# Fitting an antibody to an OmpR/PhoB-type domain

The surface this binder covers is made of helices and neighbouring strands and loops, with both hydrophobic and charged side chains exposed. It belongs to an OmpR/PhoB-type domain-containing protein from Phytohabitans. Nothing here is measured at the bench: the structures and all effects on binding are computed predictions.

Target sequence: MLRWLDREVELTRLEHDFLHRLLDAPGQVLTYERLHLEVWGNQHLGRGSDIHSVVRRVRRKLAEVQAAATIHAVRGVGFRLTAA

Starting antibody Fv: VH: QVQLTESGPGLVAPSQSLSITCTVSGFSLTDFNLHWVRQPPGKGLEWLVVINFFGLIDYNSALKSRLSISKDNSKSQVFLKMNSLQTDDTAMYYCARRGGLDYWGQGTTLTVSS VL: DIELTQSPATLSVTPGDSVSLSCRASQSVSRFFHWYQQKSHESPRLLIKYVSTLESGIPSRFSGSGSGTDFTLSINSVETEDFGMYFCQQYYDFRLTFGGGTKLEIK

Co-folded model of the target and the binder:
């Protein structure tokens, strides 16, 4: 469950763990490799084509609850989260 | 570089209140979560509270009724208050950042004694 | 709250020995699990974050493994500077808890 002020939305386990990992390091760029290891817990799946799908779904859910947080893509590197 | 510095009263009588301040530098409180952790002499670590970078707060449930936390982002300070102090609140009090606590202050000692 | 149980409470070893420290969570913490070292009269120091990622500046003789509820910190060939307290920590459910600690001491 993602809750922001008086709004809430359900997250899958993977969406929760991804967002939680970014929230632990606001503003820090987390590489695709680090996210695969630390969120998916698996290096043998290759480049996990689903990371972008998870990002898209989490971005949508952040918008649904009107959260003041933005997930930035850093081309070829990974993602970072900032307030507003 | 990144620094956290705790300051507090040192010695407090039982039943009174603790007020301690964490002053940070090298990062903004709008970008990082800030935690308080205590350690009684010769004992383990006990988490007290977090104020996250949005200003949302989670407390140790056993201590929630006695704790309050706030911050001033412009002064780079986080404030912890604990009421109704007893001798078993004697401990080193640390502030630390993030959820894997990557930077810790040096701590400030609180002694609760009559 | 999620309880973390560390074992053993004390490990007595000779420098050069390899050791493993155990931490068990009362429920899954996914990968939001970390290890700390604390030497006498110092603040705790983050060693390993997210189960297995070494913090910058931590020697490669330290490693972490596990998932869900069972986690292990391993030290390959203990050095004299490694003696001290080791704590596990979780922060999965927005309520942070520490294990009770394992003391690593010279035999």
């Amino acid at each position: 469950m993602l809750r922001w002020l008086d709004r809430e939305v359900e997250l899958t386990r993977l969406e929760h763990d991804f967002l939680h990992r970014l929230l632990d390091a606001p503003g820090q760029v987390l590489t695709y490799e680090r996210l695969h290891l630390e969120v998916w817990g698996n290096q043998h799946l290759g480049r996990g084509s689903d990371i972008h799908s998870v990002v898209r779904r989490v971005r949508r859910k952040l918008a649904e609850v009107q959260a003041a947080a933005t997930i930035h893509a850093v081309r070829g590197v990974g993602f970072r989260l900032t307030a507003a | 570089q990144v620094q956290l510095t705790e300051s507090g009263p040192g010695l407090v009588a039982p039943s009174q209140s603790l007020s301690i301040t964490c002053t940070v530098s090298g990062f903004s409180l709008t970008d990082f979560n800030l935690h308080w952790v205590r350690q009684p002499p010769g004992k383990g670590l006990e988490w007290l509270v977090v104020i996250n970078f949005f200003g949302l707060i989670d407390y140790n449930s056993a201590l929630k009724s006695r704790l309050s936390i706030s911050k001033d982002n412009s002064k780079s300070q986080v404030f912890l208050k604990m009421n109704s102090l007893q001798t078993d609140d004697t401990a080193m009090y640390y502030c630390a950042r993030r959820g894997g606590l990557d930077y810790w202050g040096q701590g400030t000692t609180l002694t609760v004694s009559s | 709250d999620i309880e973390l149980t560390q074992s053993p409470a004390t490990l007595s070893v000779t420098p050069g020995d390899s050791v493993s420290l155990s931490c068990r969570a009362s429920q899954s913490v996914s990968r939001f699990f970390h290890w700390y070292q604390q030497k006498s009269h110092e603040s705790p120091r983050l060693l390993i974050k997210y189960v297995s990622t070494l913090e910058s500046g931590i020697p490669s003789r330290f490693s972490g493994s596990g998932s869900g509820t069972d986690f292990t910190l391993s030290i390959n060939s203990v050095e004299t500077e490694d003696f001290g307290m080791y704590f596990c920590q979780q922060y999965y459910d927005f309520r942070l808890t520490f294990g009770g600690g394992t003391k690593l001491e010279i035999k």

Binder residues carry H: for the heavy chain or L: for the light chain, and target residues have no prefix. Numbering runs sequentially along each chain, without an antibody numbering scheme. Each variant is built on and compared with the current lead, the best design so far, which at first is the starting antibody.

1. What happens when H:F53V is paired with H:G99K? The modelled interface deteriorates. In the current lead, H:Phe53 of CDR-H2 lies against Leu23, Pro26, Leu81 and Ala83, while H:Gly99 of CDR-H3 grazes Asp24. The variant cannot be placed reliably on the target. Valine may be too small for that hydrophobic patch, but the lysine could also be responsible.

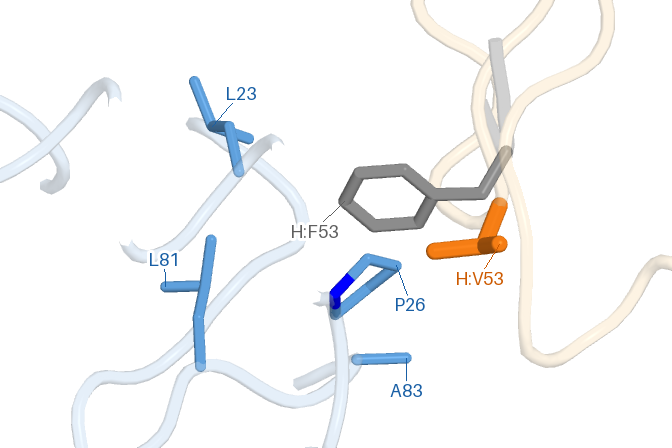
H:F53V beside Leu23, Pro26, Leu81 and Ala83, with the old side chain gray, the new one orange and target residues blue. Here and below, any dashes link polar atoms that lie close in one sampled model; the text follows the consensus of the predictions, so the two can differ.

2. How about H:F53I with L:F32R, L:Y92W and L:F94N? The modelled interface holds about level, so the current lead stays. Of the hydrophobic patch, H:Ile53 keeps only Pro26. L:Trp92 rests on Arg13 and His16 without the tyrosine's hydrogen bonds, and L:Asn94 only skims His20. L:Arg32 gives up contact with Asp17 and Arg21 but forms a salt bridge to Asp24, which may offset these losses.

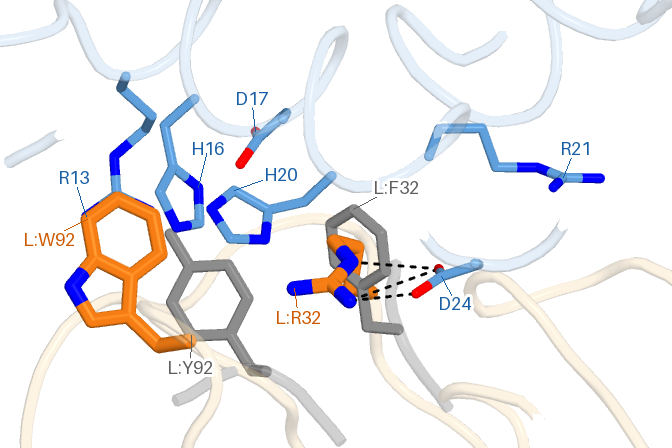
L:F32R and L:Y92W with Arg13, His16, Asp17, His20, Arg21 and Asp24.

3. What comes of combining H:F54L, H:G99R, L:S30H and L:F32W? They make the modelled interface deteriorate, leaving no trustworthy pose. Beforehand, H:Phe54 meets Trp4, Ala68, Ala69 and Ala83, L:Ser30 hydrogen-bonds to Asp17, and L:Phe32 covers Asp17, His20 and Arg21. As in the first variant, a long positive side chain replaces H:Gly99, a possible cause that neither variant isolates.

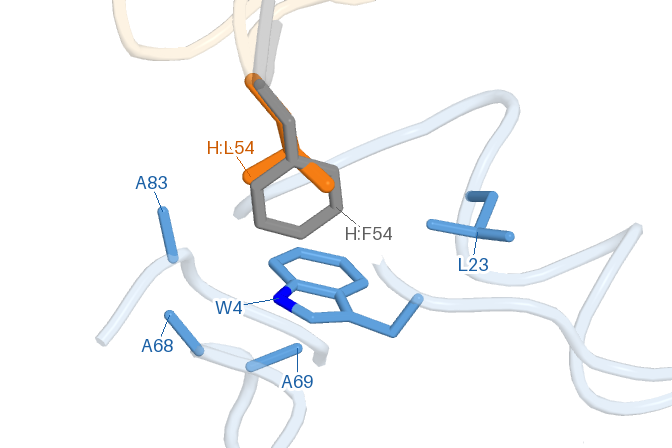
H:F54L, overlaid on the earlier pose, near Trp4, Leu23, Ala68, Ala69 and Ala83.

4. Where do L:Y50Q and L:F94L take the design? The modelled interface deteriorates. L:Tyr50 hydrogen-bonds to Arg21 and Asp24 and leans on Glu38, while L:Phe94 sits against His20. With both replaced, the docking becomes uncertain. Glutamine can form hydrogen bonds too, but its flexible chain may be a poor stand-in for a hydroxyl held on a rigid ring.

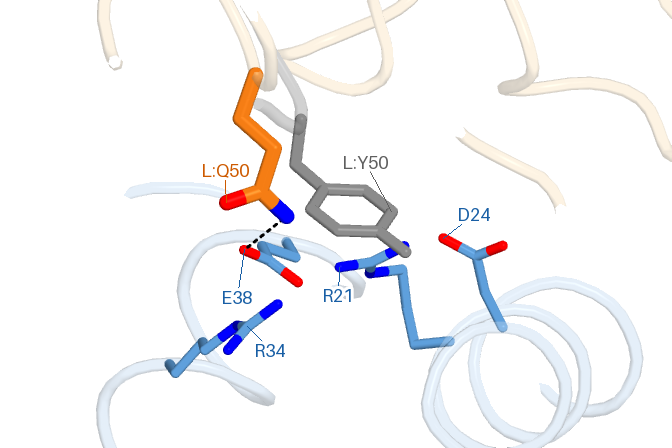
L:Y50Q with Arg21, Asp24, Arg34 and Glu38.

5. What if the heavy chain takes H:F32Y, H:F54P, H:G99N and H:G100A? The modelled interface improves greatly, and this becomes the current lead. H:Asn99 hydrogen-bonds to Asp24, which glycine only brushed; an amide is a natural donor to a carboxylate. H:Pro54 keeps Trp4, Ala69 and Ala83 and trades Ala68 for Leu23. Neither H:Tyr32 nor H:Ala100 makes lasting contact. The pose shifts, bringing H:Asn52 onto Leu23, H:Phe53 onto Thr82 and H:Leu56 onto Leu2, while H:Arg98, L:Ser30 and L:Arg31 lose hydrogen bonds. Closer seating of CDR-H2 and the new bond are plausible reasons, though the credit belongs to the whole set.

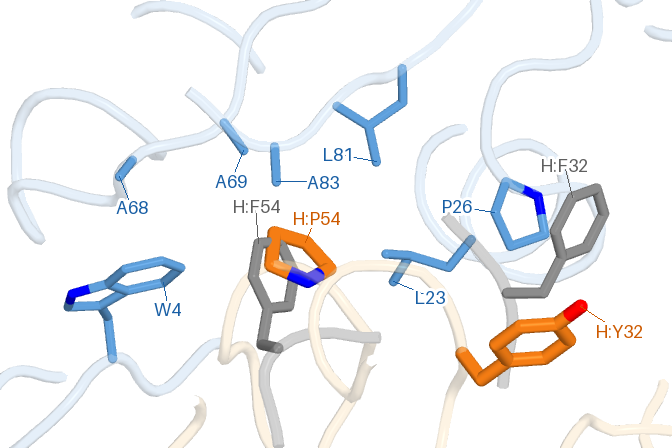
H:F54P and H:F32Y with Trp4, Leu23, Pro26, Ala69 and Ala83.

6. How does CDR-L3 respond to L:D93S and L:F94Y? The modelled interface improves, and both substitutions are carried forward. L:Asp93 had a backbone hydrogen bond to His20, whereas serine lightly touches Arg13 and Asp17. L:Tyr94 makes less contact with His16 than phenylalanine did, and L:Tyr91 loses its backbone bond to His20. These contacts do not explain the gain, although removing a negative charge near Asp17 might help.

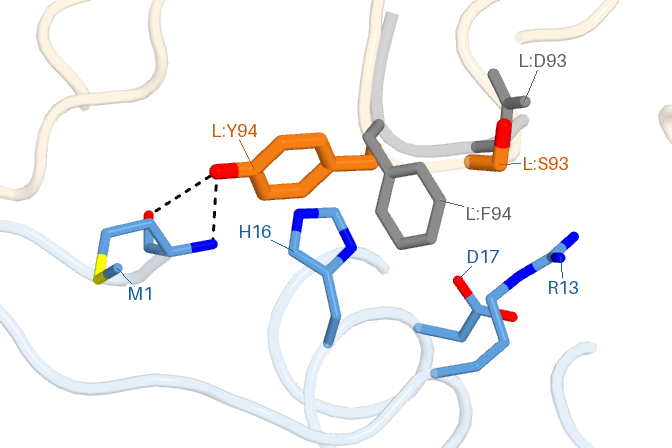
L:F94Y and L:D93S with Met1, Arg13, His16 and Asp17.

7. What do H:I57R and L:R31N do? With this pair, the modelled interface deteriorates. H:Arg57 preserves the backbone-to-backbone hydrogen bond with Arg3 but loses isoleucine's packing against it. L:Asn31 escapes the like charge of Arg34, yet also surrenders the salt bridge to Glu38. Either loss could account for the result.

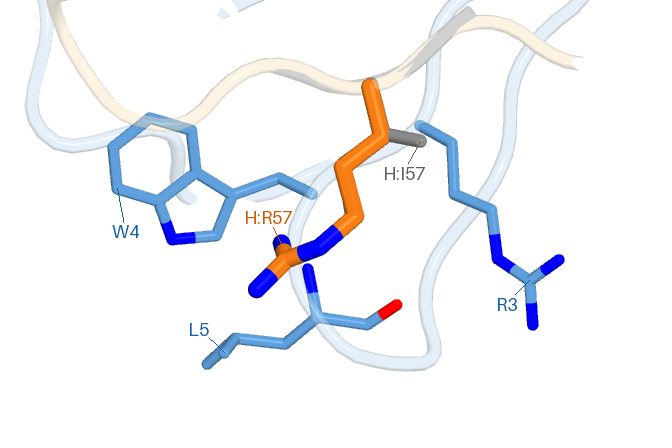
H:I57R alongside Arg3, Trp4 and Leu5.

8. And if H:P54F comes with L:Y92S? The modelled interface deteriorates sharply, and no dependable placement emerges. In the current lead, H:Pro54 nestles among Leu23, Ala69 and Ala83, while L:Tyr92 now packs and hydrogen-bonds with Arg21 and Glu38. Phenylalanine fitted the starting pose but may crowd the shifted one, and serine probably cannot cover what the tyrosine ring does.

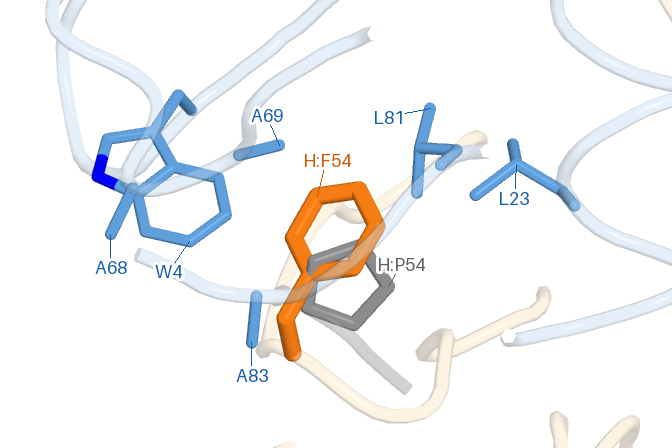
H:P54F with Trp4, Leu23, Ala69, Leu81 and Ala83.

9. What follows from H:N33L, H:N52H, L:F32I and L:Y91H? The result is a large deterioration of the modelled interface. H:Leu33 meets His20 and Asp24, but its side chain cannot replace asparagine's hydrogen bond to the Leu23 backbone. L:Ile32 retains Glu38 while losing Arg21 and Asp24. H:His52 stays on Leu23, and L:His91 bonds to Arg21 where tyrosine bonded to His20. The pose moves, drawing H:Phe53 off Pro26 and Thr82, and the new contacts apparently fail to compensate.

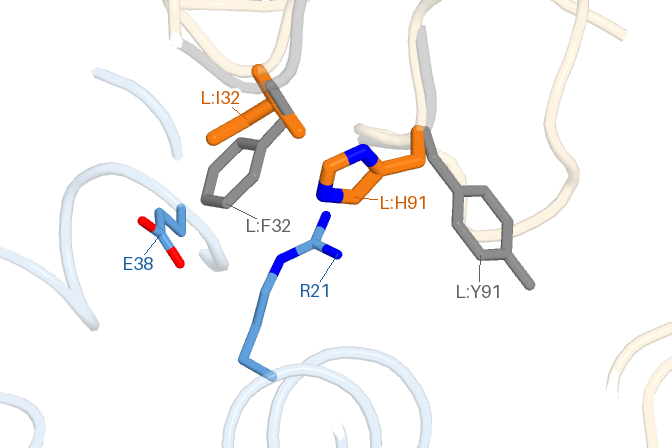
L:F32I and L:Y91H near Arg21 and Glu38, with the old binder overlaid on the new pose.

10. How does a variant with H:F53R, H:L56E, H:D58S and L:F32W fare? Its modelled interface deteriorates severely, with no settled pose. H:Phe53 had covered the patch around Leu23, and H:Leu56 had rested among Leu2, Trp4 and Leu62, so both new charges probably face surroundings that cannot replace their water. H:Asp58 made only glancing contacts, but enlarging L:Phe32 beside Arg21, Asp24 and Glu38 may add to the cost.

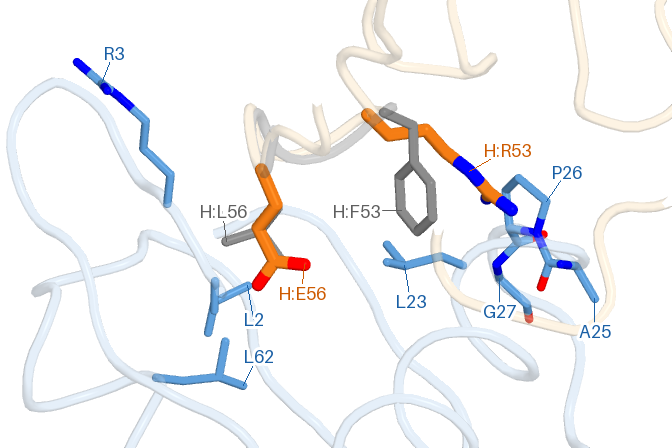
H:F53R and H:L56E, overlaid on the earlier pose, with Leu2, Arg3, Leu23, Pro26 and Leu62.

11. What is the effect of H:L56I with L:Y92F? The modelled interface improves, making this the current lead. H:Ile56 keeps Leu2 and exchanges Trp4 and Leu62 for Leu19 and Leu23. L:Phe92 holds its packing and backbone hydrogen bond with Arg21 while letting go of Glu38, and H:Asn99 gains packing against Asp24. Isoleucine's branching may suit this cluster of leucines, though neither substitution is tested alone.

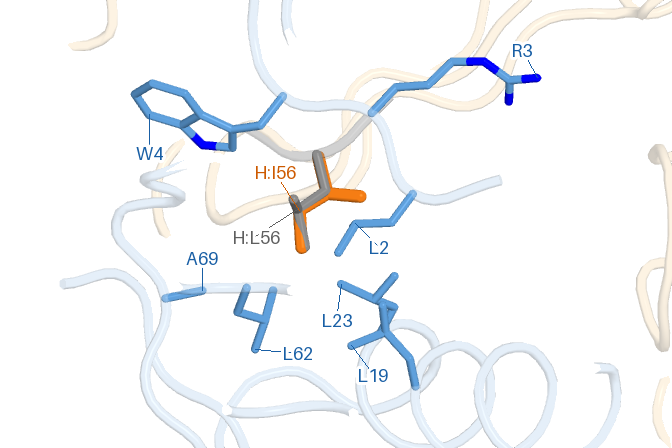
H:L56I among Leu2, Trp4, Leu19, Leu23 and Leu62.

12. What do we expect from H:F53A, H:I56E, L:F32I and L:F92Y? The modelled interface deteriorates greatly, and the binder's position is left unresolved. L:F92Y merely restores a residue that earlier leads accommodated at Arg21. Suspicion therefore falls on the others, which remove the ring over Leu23 and Pro26, put a charge among leucines, and remove the ring spanning Arg21, Asp24 and Glu38.

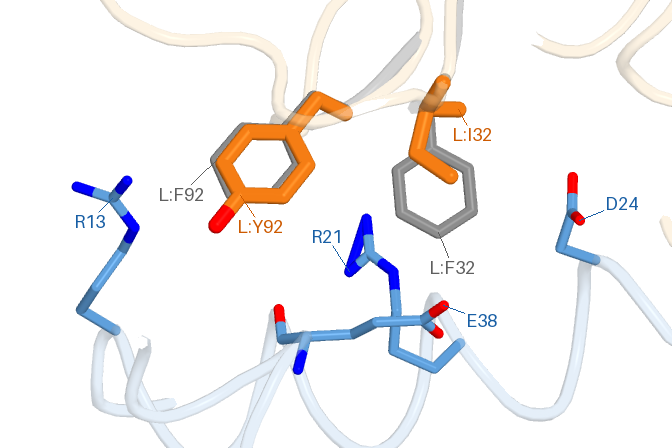
L:F92Y and L:F32I, overlaid on the earlier pose, with Arg13, Arg21, Asp24 and Glu38.

13. How do H:T30A and L:Y50W play out? Here the modelled interface deteriorates. H:Ala30 loses only a faint touch on Ala83. L:Trp50 just grazes Asp24, to which tyrosine donated a hydrogen bond, and L:Phe32 also slips off that residue. The larger ring seems unable to present a donor where the hydroxyl did.

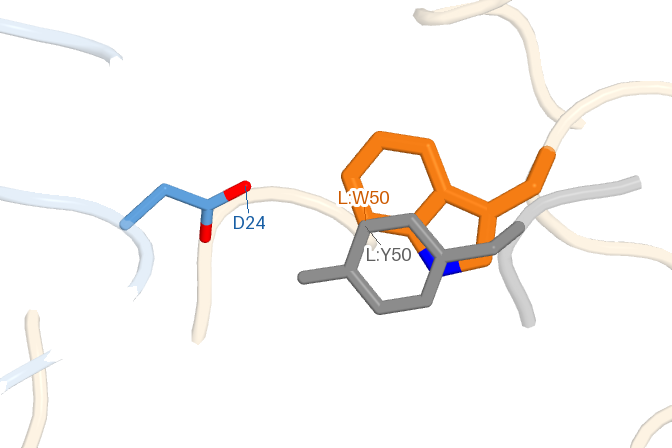
L:Y50W beside Asp24.

14. What if L:Y50W is joined by L:F32L instead? The modelled interface deteriorates by a wide margin. L:Trp50 lies against Arg21 with no bond to Asp24, and L:Leu32 leaves Arg21, Asp24 and Glu38 for a slight touch on Asp17. H:Asn99 now bonds to Asp24 through its backbone instead of its side chain. The arrangement around Asp24 appears to depend on several residues together.

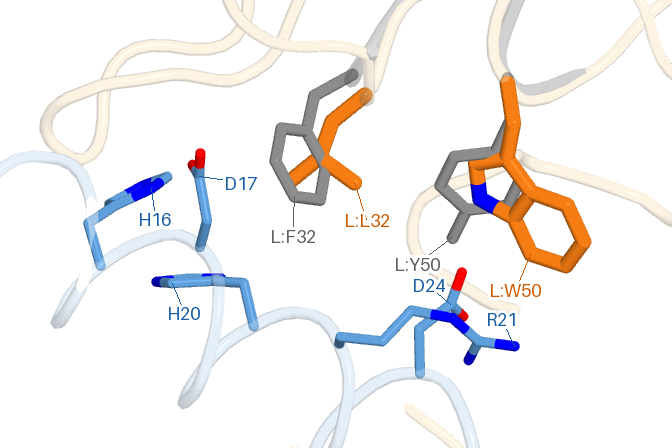
L:F32L and L:Y50W near Asp17, His20, Arg21 and Asp24, with the old binder overlaid on the new pose.

15. And with H:D31N as the partner of L:Y50W? Again the modelled interface deteriorates steeply. H:Asn31 brushes Pro26 just as aspartate did, while Asp24 loses both the tyrosine's hydrogen bond and its contact with L:Phe32. Those same losses occur in variant 13, so the contacts do not explain why this decline is larger.

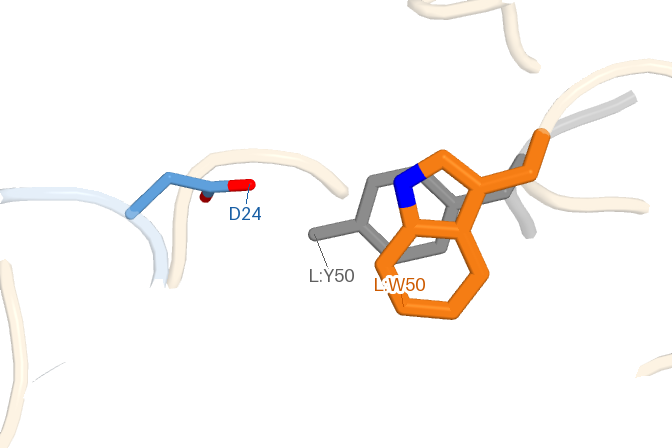
The L:Y50W substitution and the target's Asp24.

16. What results from H:F53A together with L:F32L? The modelled interface deteriorates heavily. H:Ala53 makes no sustained contact with the hydrophobic patch, and L:Leu32 moves to Asp17. As the pose shifts, H:Ile56 leaves Leu23 and H:Asn99 swaps its side-chain bond to Asp24 for a backbone one. H:Arg98 gains a salt bridge to Asp24, which seemingly cannot make up for the missing rings.

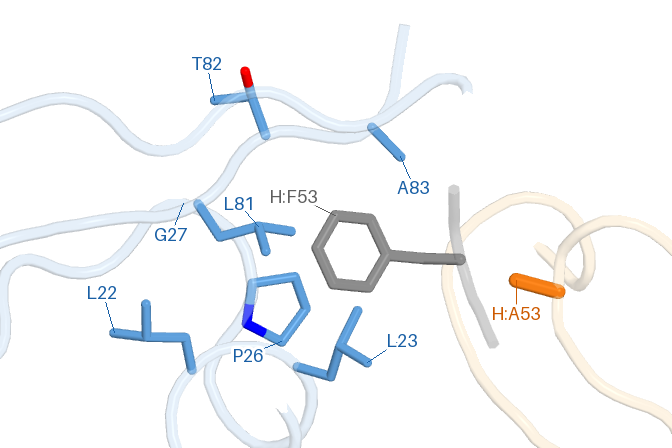
H:F53A with Leu23, Pro26, Leu81, Thr82 and Ala83.

17. Where does H:L34V with L:Y50W leave us? The modelled interface deteriorates markedly. Neither H:Leu34 nor its replacement steadily touches the target. Asp24 loses its hydrogen bonds from L:Tyr50 and H:Asn99, along with the packing of L:Phe32. Tryptophan is the recurring suspect, though valine could act indirectly by altering support for the heavy-chain loops.

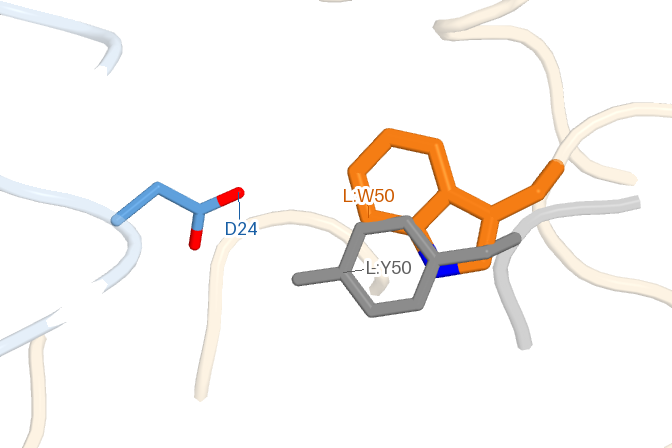
L:Y50W shown with Asp24.

18. What about H:D31N, H:F53I, H:I57F and L:F32L? Together they make the modelled interface deteriorate greatly. H:Asn31 still skims Pro26, but H:Ile53 reaches only Pro26 and Ala83, H:Phe57 abandons the backbone pairing with Arg3 for contact with Leu5, and L:Leu32 moves to Asp17. The pose shifts, and H:Asn33 and H:Pro54 lose Leu23. H:F53I appeared in variant 2 without net harm, so its cost may depend on the pose and the accompanying substitutions.

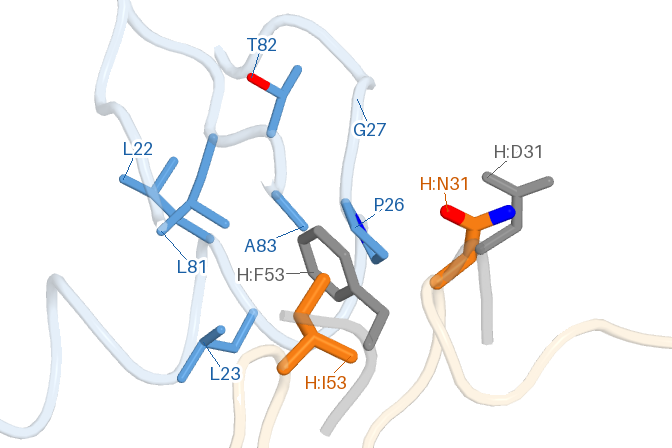
H:F53I and H:D31N with Leu23, Pro26, Leu81, Thr82 and Ala83.

The best design overall is variant 11, whose confidently modelled interface is greatly improved over the start. It carries H:F32Y, H:F54P, H:L56I, H:G99N, H:G100A, L:Y92F, L:D93S and L:F94Y.

Final sequence: VH: QVQLTESGPGLVAPSQSLSITCTVSGFSLTDYNLHWVRQPPGKGLEWLVVINFPGIIDYNSALKSRLSISKDNSKSQVFLKMNSLQTDDTAMYYCARRNALDYWGQGTTLTVSS VL: DIELTQSPATLSVTPGDSVSLSCRASQSVSRFFHWYQQKSHESPRLLIKYVSTLESGIPSRFSGSGSGTDFTLSINSVETEDFGMYFCQQYFSYRLTFGGGTKLEIK

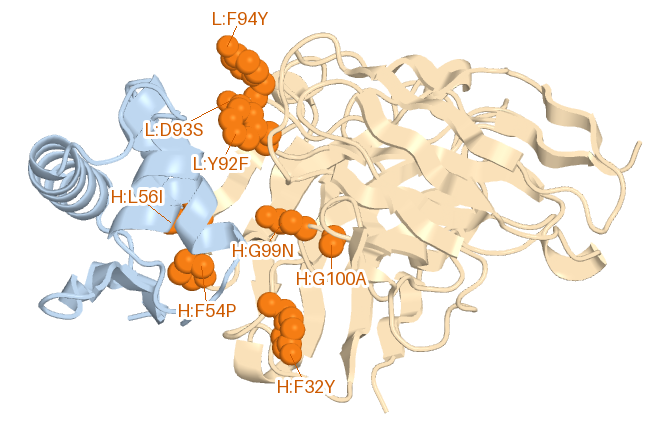
The whole final complex, with the target pale blue, the binder pale orange and side chains that differ from the start as orange spheres.

What, then, does this target want? On the hydrophobic surface around Leu23, the predictions favor a closely fitted, nonpolar CDR-H2. That means the broad ring of H:Phe53 over Pro26 and Leu81, compact H:Pro54 by Ala69 and Ala83, and branched H:Ile56 against Leu2 and Leu19. Hydrogen bonds to the target's backbone border this patch, from the H:Asn33 side chain to Leu23 and from the H:Ile57 backbone to Arg3.

On the charged surface, they favor neutral donors to Asp24, supplied by H:Asn99 and L:Tyr50, and the rings of L:Phe32 and L:Phe92 against Arg21. L:Arg31 pairs with Glu38, and in the final model the small, polar L:Ser93 hydrogen-bonds to Arg13 and Asp17.

The predictions disfavor variants with small or charged replacements for H:Phe53, glutamate in place of H:Ile56, long positive side chains in place of H:Asn99, aliphatic residues or tryptophan for L:Phe32, and glutamine or tryptophan for L:Tyr50. Because every variant changes several positions, each preference is an inference, firmest where the same pattern recurs with different partners.